User: The target is a putative pterin-4-alpha-carbinolamine dehydratase from Streptomyces: MPAAPLSQQEIEDHLGELPGWSLEGDRITCTYRLHSHFAALGLTAHVAAIQDELNHHSDLTLGYNTVSLSVNTHDAGGVVTENDLRLAARVTAIADGHGVR

The starting antibody Fv, with heavy (HC) and light (LC) chains each numbered sequentially, is: VH: EVQLVQSGAEVKKPGESLKISCKGSGYEFTRYSIGWVRQMPGKGLEWMGMIFPFLDLSYYSEKFKVQVTISADKSISTAYLQWSSLKASDTAMYYCARLERNQSNALKYWGQGTLVTVSS VL: DIVMTQTPLSLSVTPGQPASISCRSSQSFVNENGGKSLHWYLQKPGQSPQLLIYEVSNRFSGVPDRFSGSGSGTDFTLKISRVEAEDVGVYYCMQTVLLNKTFGQGTKVEIK

Reply: Every structure and effect described here comes from computational prediction, not measurement.

User: What happens with HC Arg101 to Gln, HC Asn102 to His and LC Leu98 to Gln?

Reply: This mutant is predicted to strengthen binding and becomes the working design. HC Gln101 gives up the arginine's salt bridge to target Asp13 but adds contact with target Glu17. HC His102 gains a hydrogen bond to Asp13, which may compensate. LC Gln98 rests against target Asp96, as the leucine does.

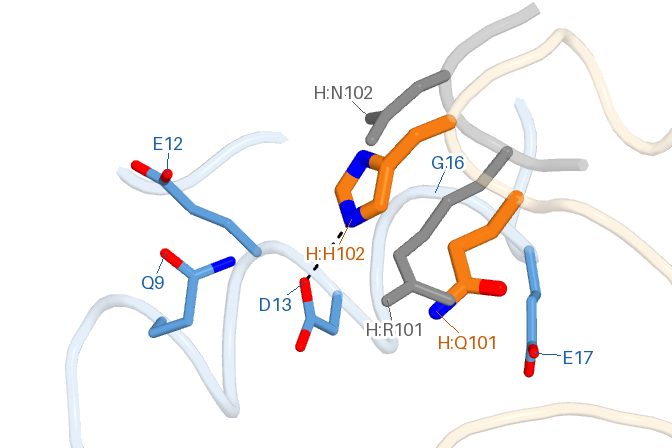
HC Arg101 to Gln and Asn102 to His near target Asp13, Gly16 and Glu17, with old side chains gray, new ones orange and target residues blue. These views use one predicted model apiece and draw its polar contacts as dashes; some don't hold up in repeat predictions, and the text doesn't count them.

User: What about HC Leu99 to Ile, HC Ser104 to Arg and LC Ser37 to Tyr?

Reply: The modelled interface improves, and all three changes carry forward. HC Ile99 now meets target Glu17, and LC Tyr37 reaches target Pro19, whose ring is a natural partner for an aromatic. The added packing probably helps, while HC Arg104 makes no lasting contact.

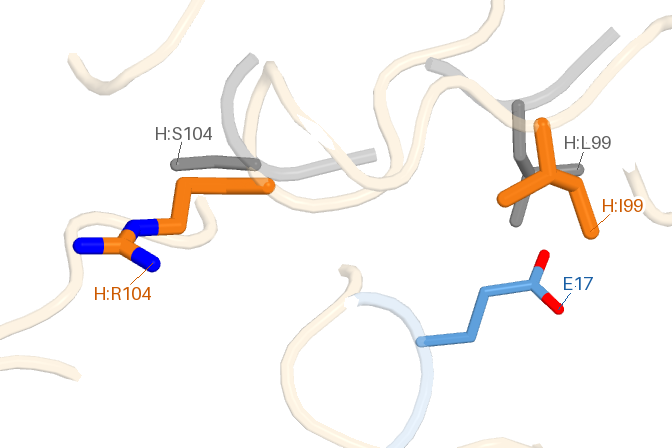
HC Leu99 to Ile and Ser104 to Arg, with target Glu17.

User: And HC Phe54 to Trp, HC Gln101 to Thr and LC Leu99 to Phe?

Reply: These are predicted to weaken binding greatly, so the working design stands. HC Trp54 hydrogen-bonds to target His14 but loses target Leu6 and Glu82, and HC Thr101 stops packing against target Asp13. LC Phe99 adds contacts with target Leu18 and Ala89, yet reaching further need not mean fitting better.

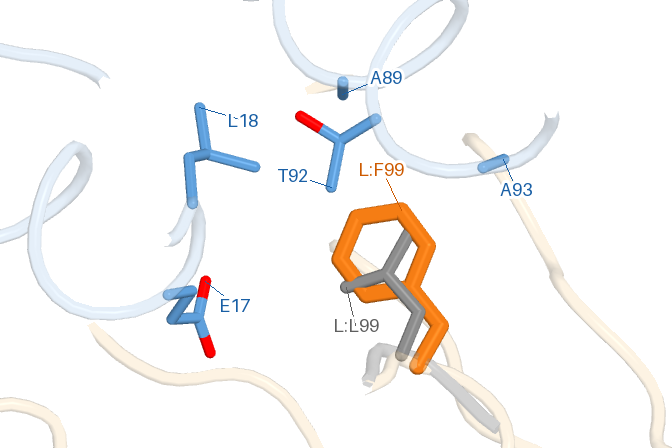
LC Leu99 to Phe among target Leu18, Ala89, Thr92 and Ala93.

User: How do HC Leu57 to Gly and HC Tyr59 to Phe fare?

Reply: The pair is predicted to diminish binding and is dropped. Glycine has no side chain to lay against target Arg86, and phenylalanine lacks the hydroxyl that bonds to the backbone of target Ala89. Either loss could matter.

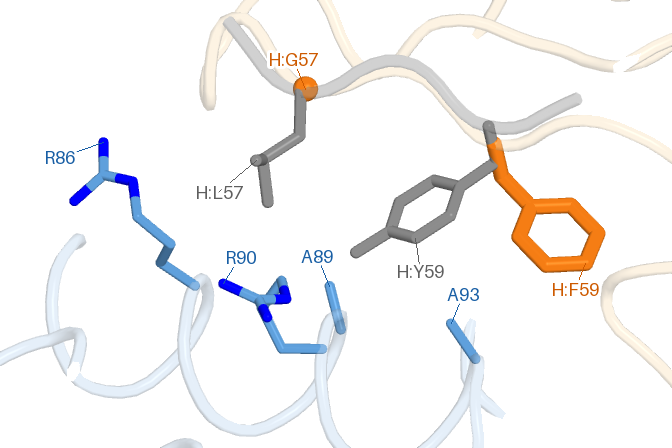
HC Leu57 to Gly and Tyr59 to Phe beside target Arg86, Ala89 and Ala93.

User: What of HC Phe52 to Arg, HC Phe54 to Gly and LC Tyr37 to Met?

Reply: The modelled interface deteriorates sharply. HC Arg52 forms a salt bridge with target Glu17, but HC Gly54 abandons target Leu6, His14, Glu82 and Leu85, and LC Met37 loses target Pro19. The missing aromatic packing seems to outweigh the new charge pair.

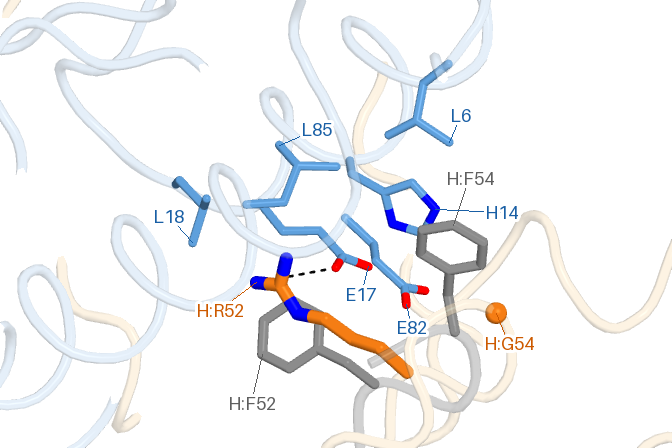
HC Phe52 to Arg and Phe54 to Gly near target Leu6, His14, Glu17 and Leu85.

User: What follows from HC Leu57 to Glu and LC Val97 to Ile?

Reply: They are predicted to stabilize the complex, and both join the working design. HC Glu57 keeps the packing against target Arg86 and adds a salt bridge to it. LC Ile97, one carbon larger, settles against target Pro19, which valine only grazes. Nearby, HC Asn105 bonds to the backbone of target Glu17. Neither change can take sole credit.

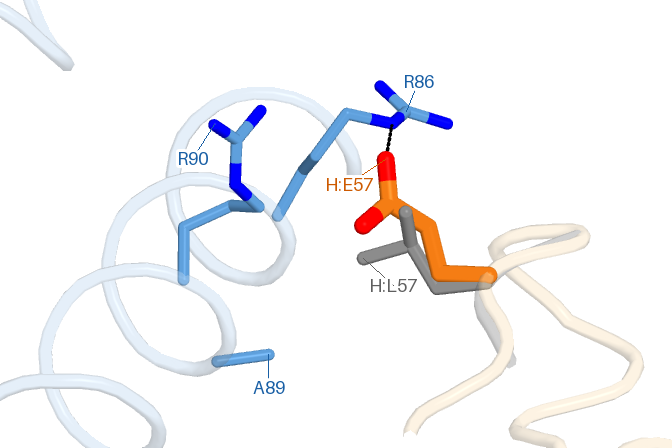
HC Leu57 to Glu beside target Arg86, Ala89 and Arg90.

User: And HC Phe54 to Leu with LC Leu99 to His?

Reply: This mutant is predicted to diminish binding substantially and is set aside. HC Leu54 retains target Leu6 and His14 but no longer spans to target Glu82 and Leu85. LC His99 still meets target Thr92 and Ala93, though a polar ring may suit their methyl groups less well.

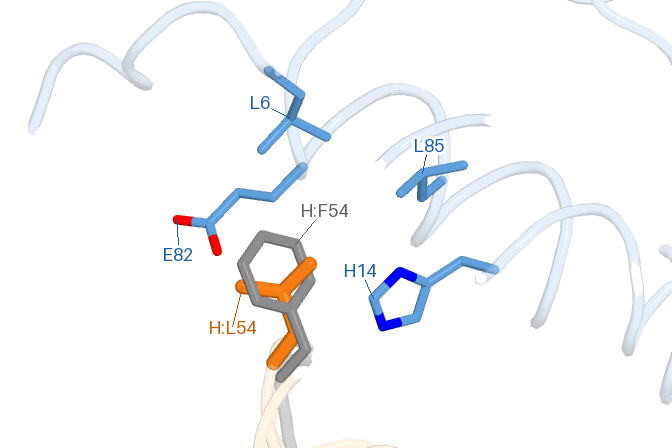
HC Phe54 to Leu among target Leu6, His14, Glu82 and Leu85.

User: How about HC Arg31 to Leu, HC Tyr59 to Arg and HC Ile99 to Asn?

Reply: Together they are predicted to destabilize the complex severely. HC Leu31 forfeits a salt bridge to target Asp13, and HC Arg59 brings positive charge close to target Arg90, whose backbone the tyrosine bonds to. A new hydrogen bond from HC Asn99 to target Glu17 apparently cannot compensate.

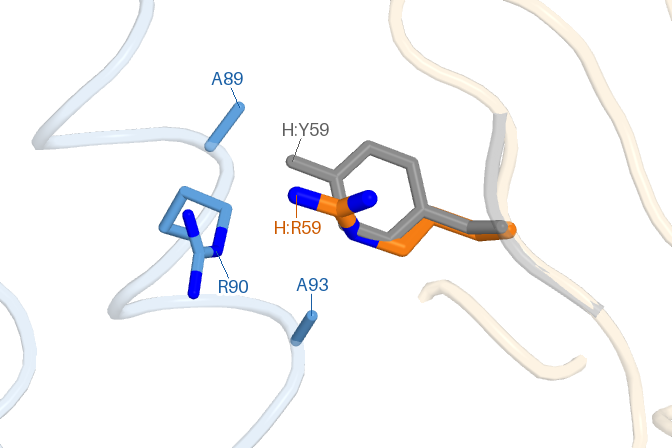
HC Tyr59 to Arg beside target Ala89, Arg90 and Ala93.

User: What do HC Phe52 to Gln, HC His102 to Asn and LC Gln98 to Lys do?

Reply: They are predicted to weaken binding markedly. HC Gln52 gains a hydrogen bond to target Glu17, and LC Lys98 a salt bridge to target Asp96, but HC Asn102 loses the bond to target Asp13. Packing against target Leu85 and Arg90 also recedes. Polar groups must shed water to pair, so the gains may be worth little.

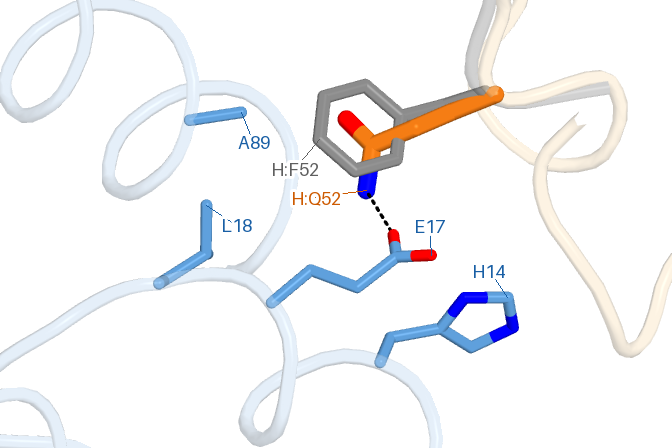
HC Phe52 to Gln near target His14, Glu17 and Leu18.

User: And HC Thr30 to Asp, LC Tyr37 to Ile and LC Ile97 to Thr?

Reply: Here the modelled interface deteriorates. Both LC positions lose their packing against target Pro19, a likely cause, and the salt bridge from LC Glu32 to target Arg33 disappears. HC position 30 only skims target His14 either way.

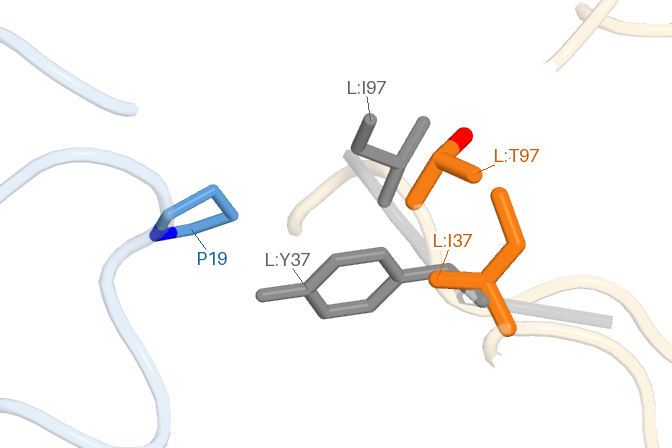
LC Tyr37 to Ile and Ile97 to Thr around target Pro19.

User: What happens with HC Thr30 to His, HC Ser33 to Lys and HC Met50 to Lys?

Reply: This set is predicted to destabilize the complex greatly. The antibody cannot be placed reliably, so its new contacts are unknown. In the working design, HC Ser33 hydrogen-bonds to target Glu17 with HC Met50 close by, and long lysines might crowd that spot despite their complementary charge.

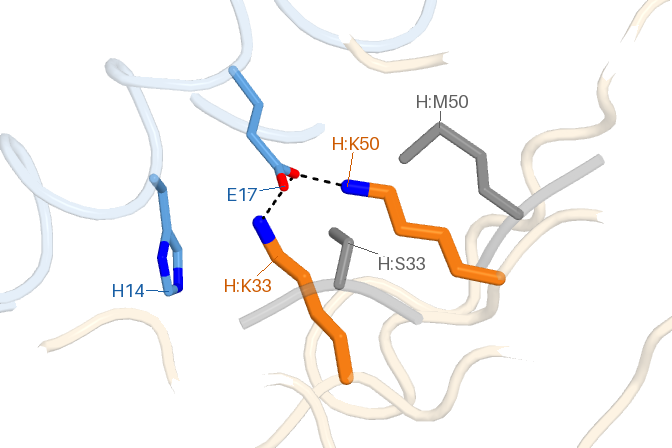
HC Ser33 to Lys and Met50 to Lys, with target His14 and Glu17.

User: What about HC Phe54 to Asn, HC Tyr59 to Asp and LC Gln98 to Leu?

Reply: The mutant is predicted to diminish binding steeply, and its position on the target is uncertain. Small polar groups plausibly cannot replace the HC rings lying against target Leu6, Leu85, Ala89 and Ala93. The LC change restores the starting residue beside target Asp96.

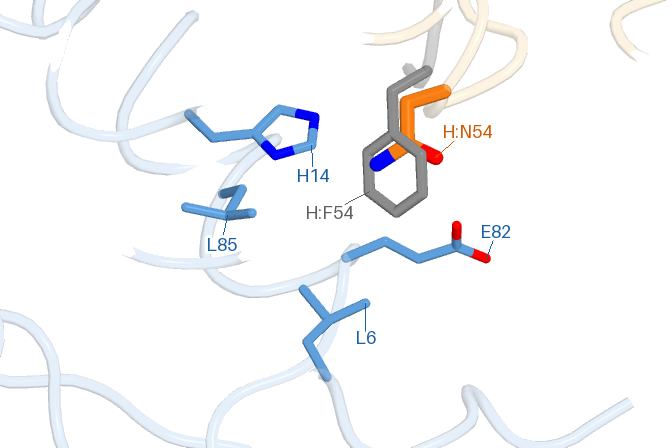
HC Phe54 to Asn, with target Leu6, His14, Glu82 and Leu85.

User: And HC Asn105 to Asp with LC Leu99 to Lys?

Reply: The modelled interface deteriorates badly, leaving no dependable binding geometry. Judging from the old contacts, HC Asp105 could repel target Glu17, while LC Lys99 would bring charge to the leucine's site on target Thr92 and Ala93.

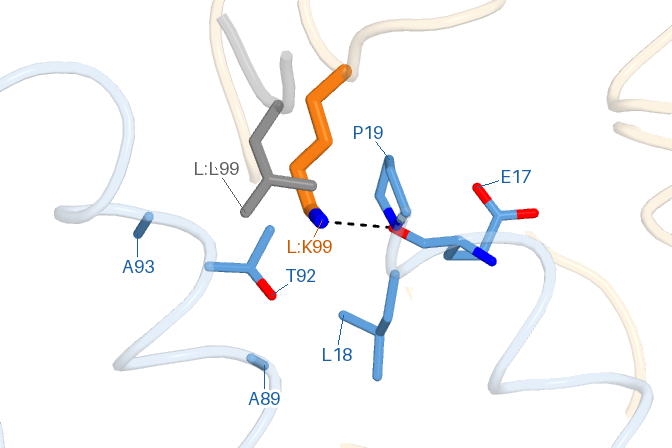
LC Leu99 to Lys, with target Leu18, Thr92 and Ala93.

User: How do HC Arg31 to Tyr, HC Glu57 to Asp and HC Ile99 to Ala fare?

Reply: They are predicted to weaken binding. HC Asp57 preserves the salt bridge to target Arg86, so the other changes seem likelier causes. HC Tyr31 still touches target Glu10 but loses the bridge to target Asp13, and HC Ala99 hardly reaches target Glu17.

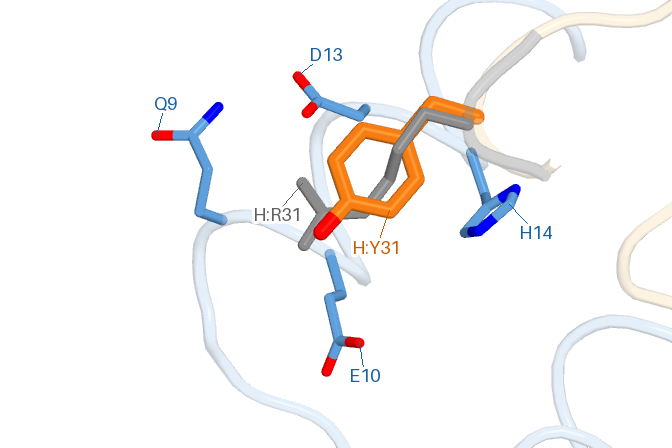
HC Arg31 to Tyr near target Glu10, Asp13 and His14.

User: What of HC Ser33 to Ile, HC Leu55 to Asp and LC Leu99 to Asp?

Reply: These changes are predicted to destabilize the complex strongly, and no trustworthy arrangement emerges. Isoleucine lacks serine's hydroxyl for bonding to target Glu17. HC Leu55 normally lies across target Glu82, Leu85 and Arg86, where aspartate might be repelled by Glu82, and LC Asp99 removes another hydrophobic side chain.

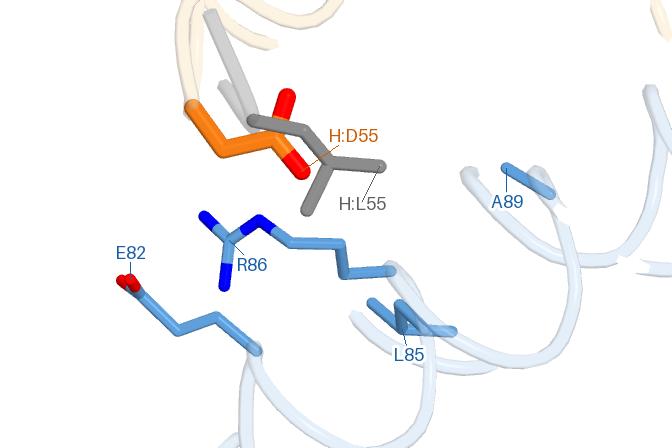
HC Leu55 to Asp, overlaid on the working design's pose, with target Glu82, Leu85 and Arg86.

User: And HC Phe52 to Tyr with LC Leu99 to Asn?

Reply: The pair is predicted to diminish binding greatly. The mutant's placement is too uncertain for contacts to explain why. The added hydroxyl may not fit near target Glu17, or asparagine may cover target Thr92 and Ala93 poorly.

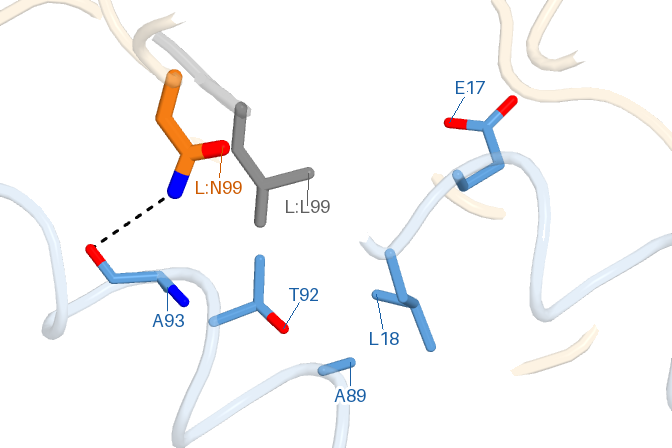
LC Leu99 to Asn, with target Ala89, Thr92 and Ala93.

User: What about HC His102 to Lys, HC Lys108 to Asp and LC Glu32 to Ser?

Reply: With these, the modelled interface deteriorates. Despite its positive charge, HC Lys102 fails to engage target Asp13 as histidine does, and LC Ser32 loses the salt bridge to target Arg33. Both losses may contribute. HC position 108 has no stable contact before or after.

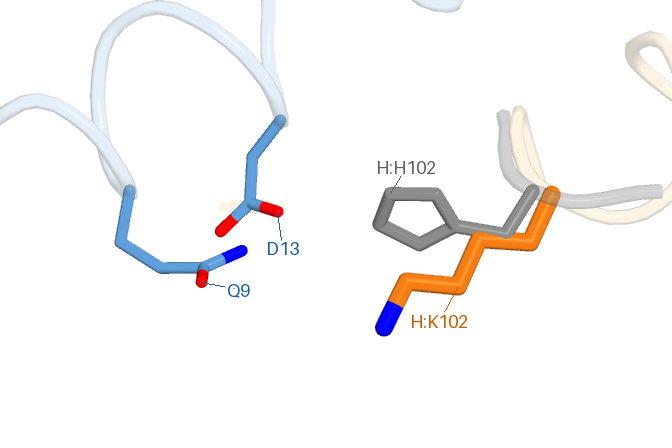
HC His102 to Lys near target Gln9 and Asp13.

User: Which design comes out best?

Reply: The working design with HC Glu57, Ile99, Gln101, His102 and Arg104, plus LC Tyr37, Ile97 and Gln98, is predicted to boost binding greatly over the start, with a confidently modelled interface. Its sequence is: VH: EVQLVQSGAEVKKPGESLKISCKGSGYEFTRYSIGWVRQMPGKGLEWMGMIFPFLDESYYSEKFKVQVTISADKSISTAYLQWSSLKASDTAMYYCARIEQHQRNALKYWGQGTLVTVSS VL: DIVMTQTPLSLSVTPGQPASISCRSSQSFVNENGGKYLHWYLQKPGQSPQLLIYEVSNRFSGVPDRFSGSGSGTDFTLKISRVEAEDVGVYYCMQTIQLNKTFGQGTKVEIK

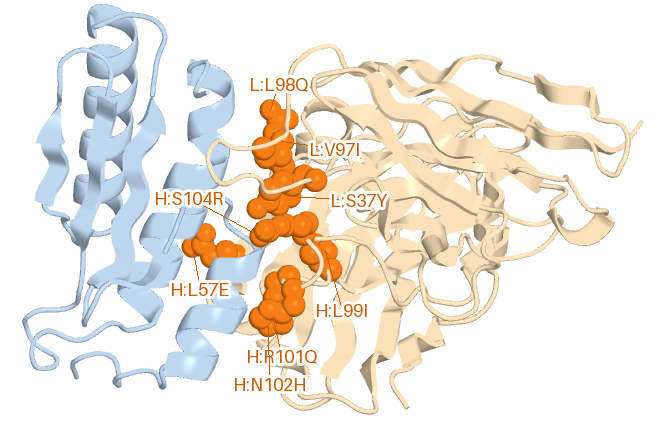
The whole final complex, with the target pale blue, the binder pale orange and side chains that differ from the start as orange spheres.

User: What does this target want from a binder?

Reply: Because changes come in groups, individual preferences are inferences. The predictions favor hydrophobic packing on the target's helices: HC Phe54 and Leu55 around target Leu85, HC Tyr59 along target Ala89 and Arg90, and LC Leu99 on target Thr92 and Ala93. Target Pro19 appears to suit LC Tyr37 and Ile97.

They also favor matched charges, pairing HC Arg31 with target Asp13, HC Glu57 with target Arg86, and LC Glu32 with target Arg33. HC Gln101 and His102 add hydrogen bonds at Asp13. Target Glu17 takes neutral partners, with HC Ser33 and Asn105 bonding and HC Phe52 and Ile99 packing.

The predictions argue against shrinking the packing residues, making them polar, or setting like charges together. Every mutant replacing HC Phe52, HC Phe54 or LC Leu99 is predicted to weaken binding greatly, even when it gains a hydrogen bond or salt bridge.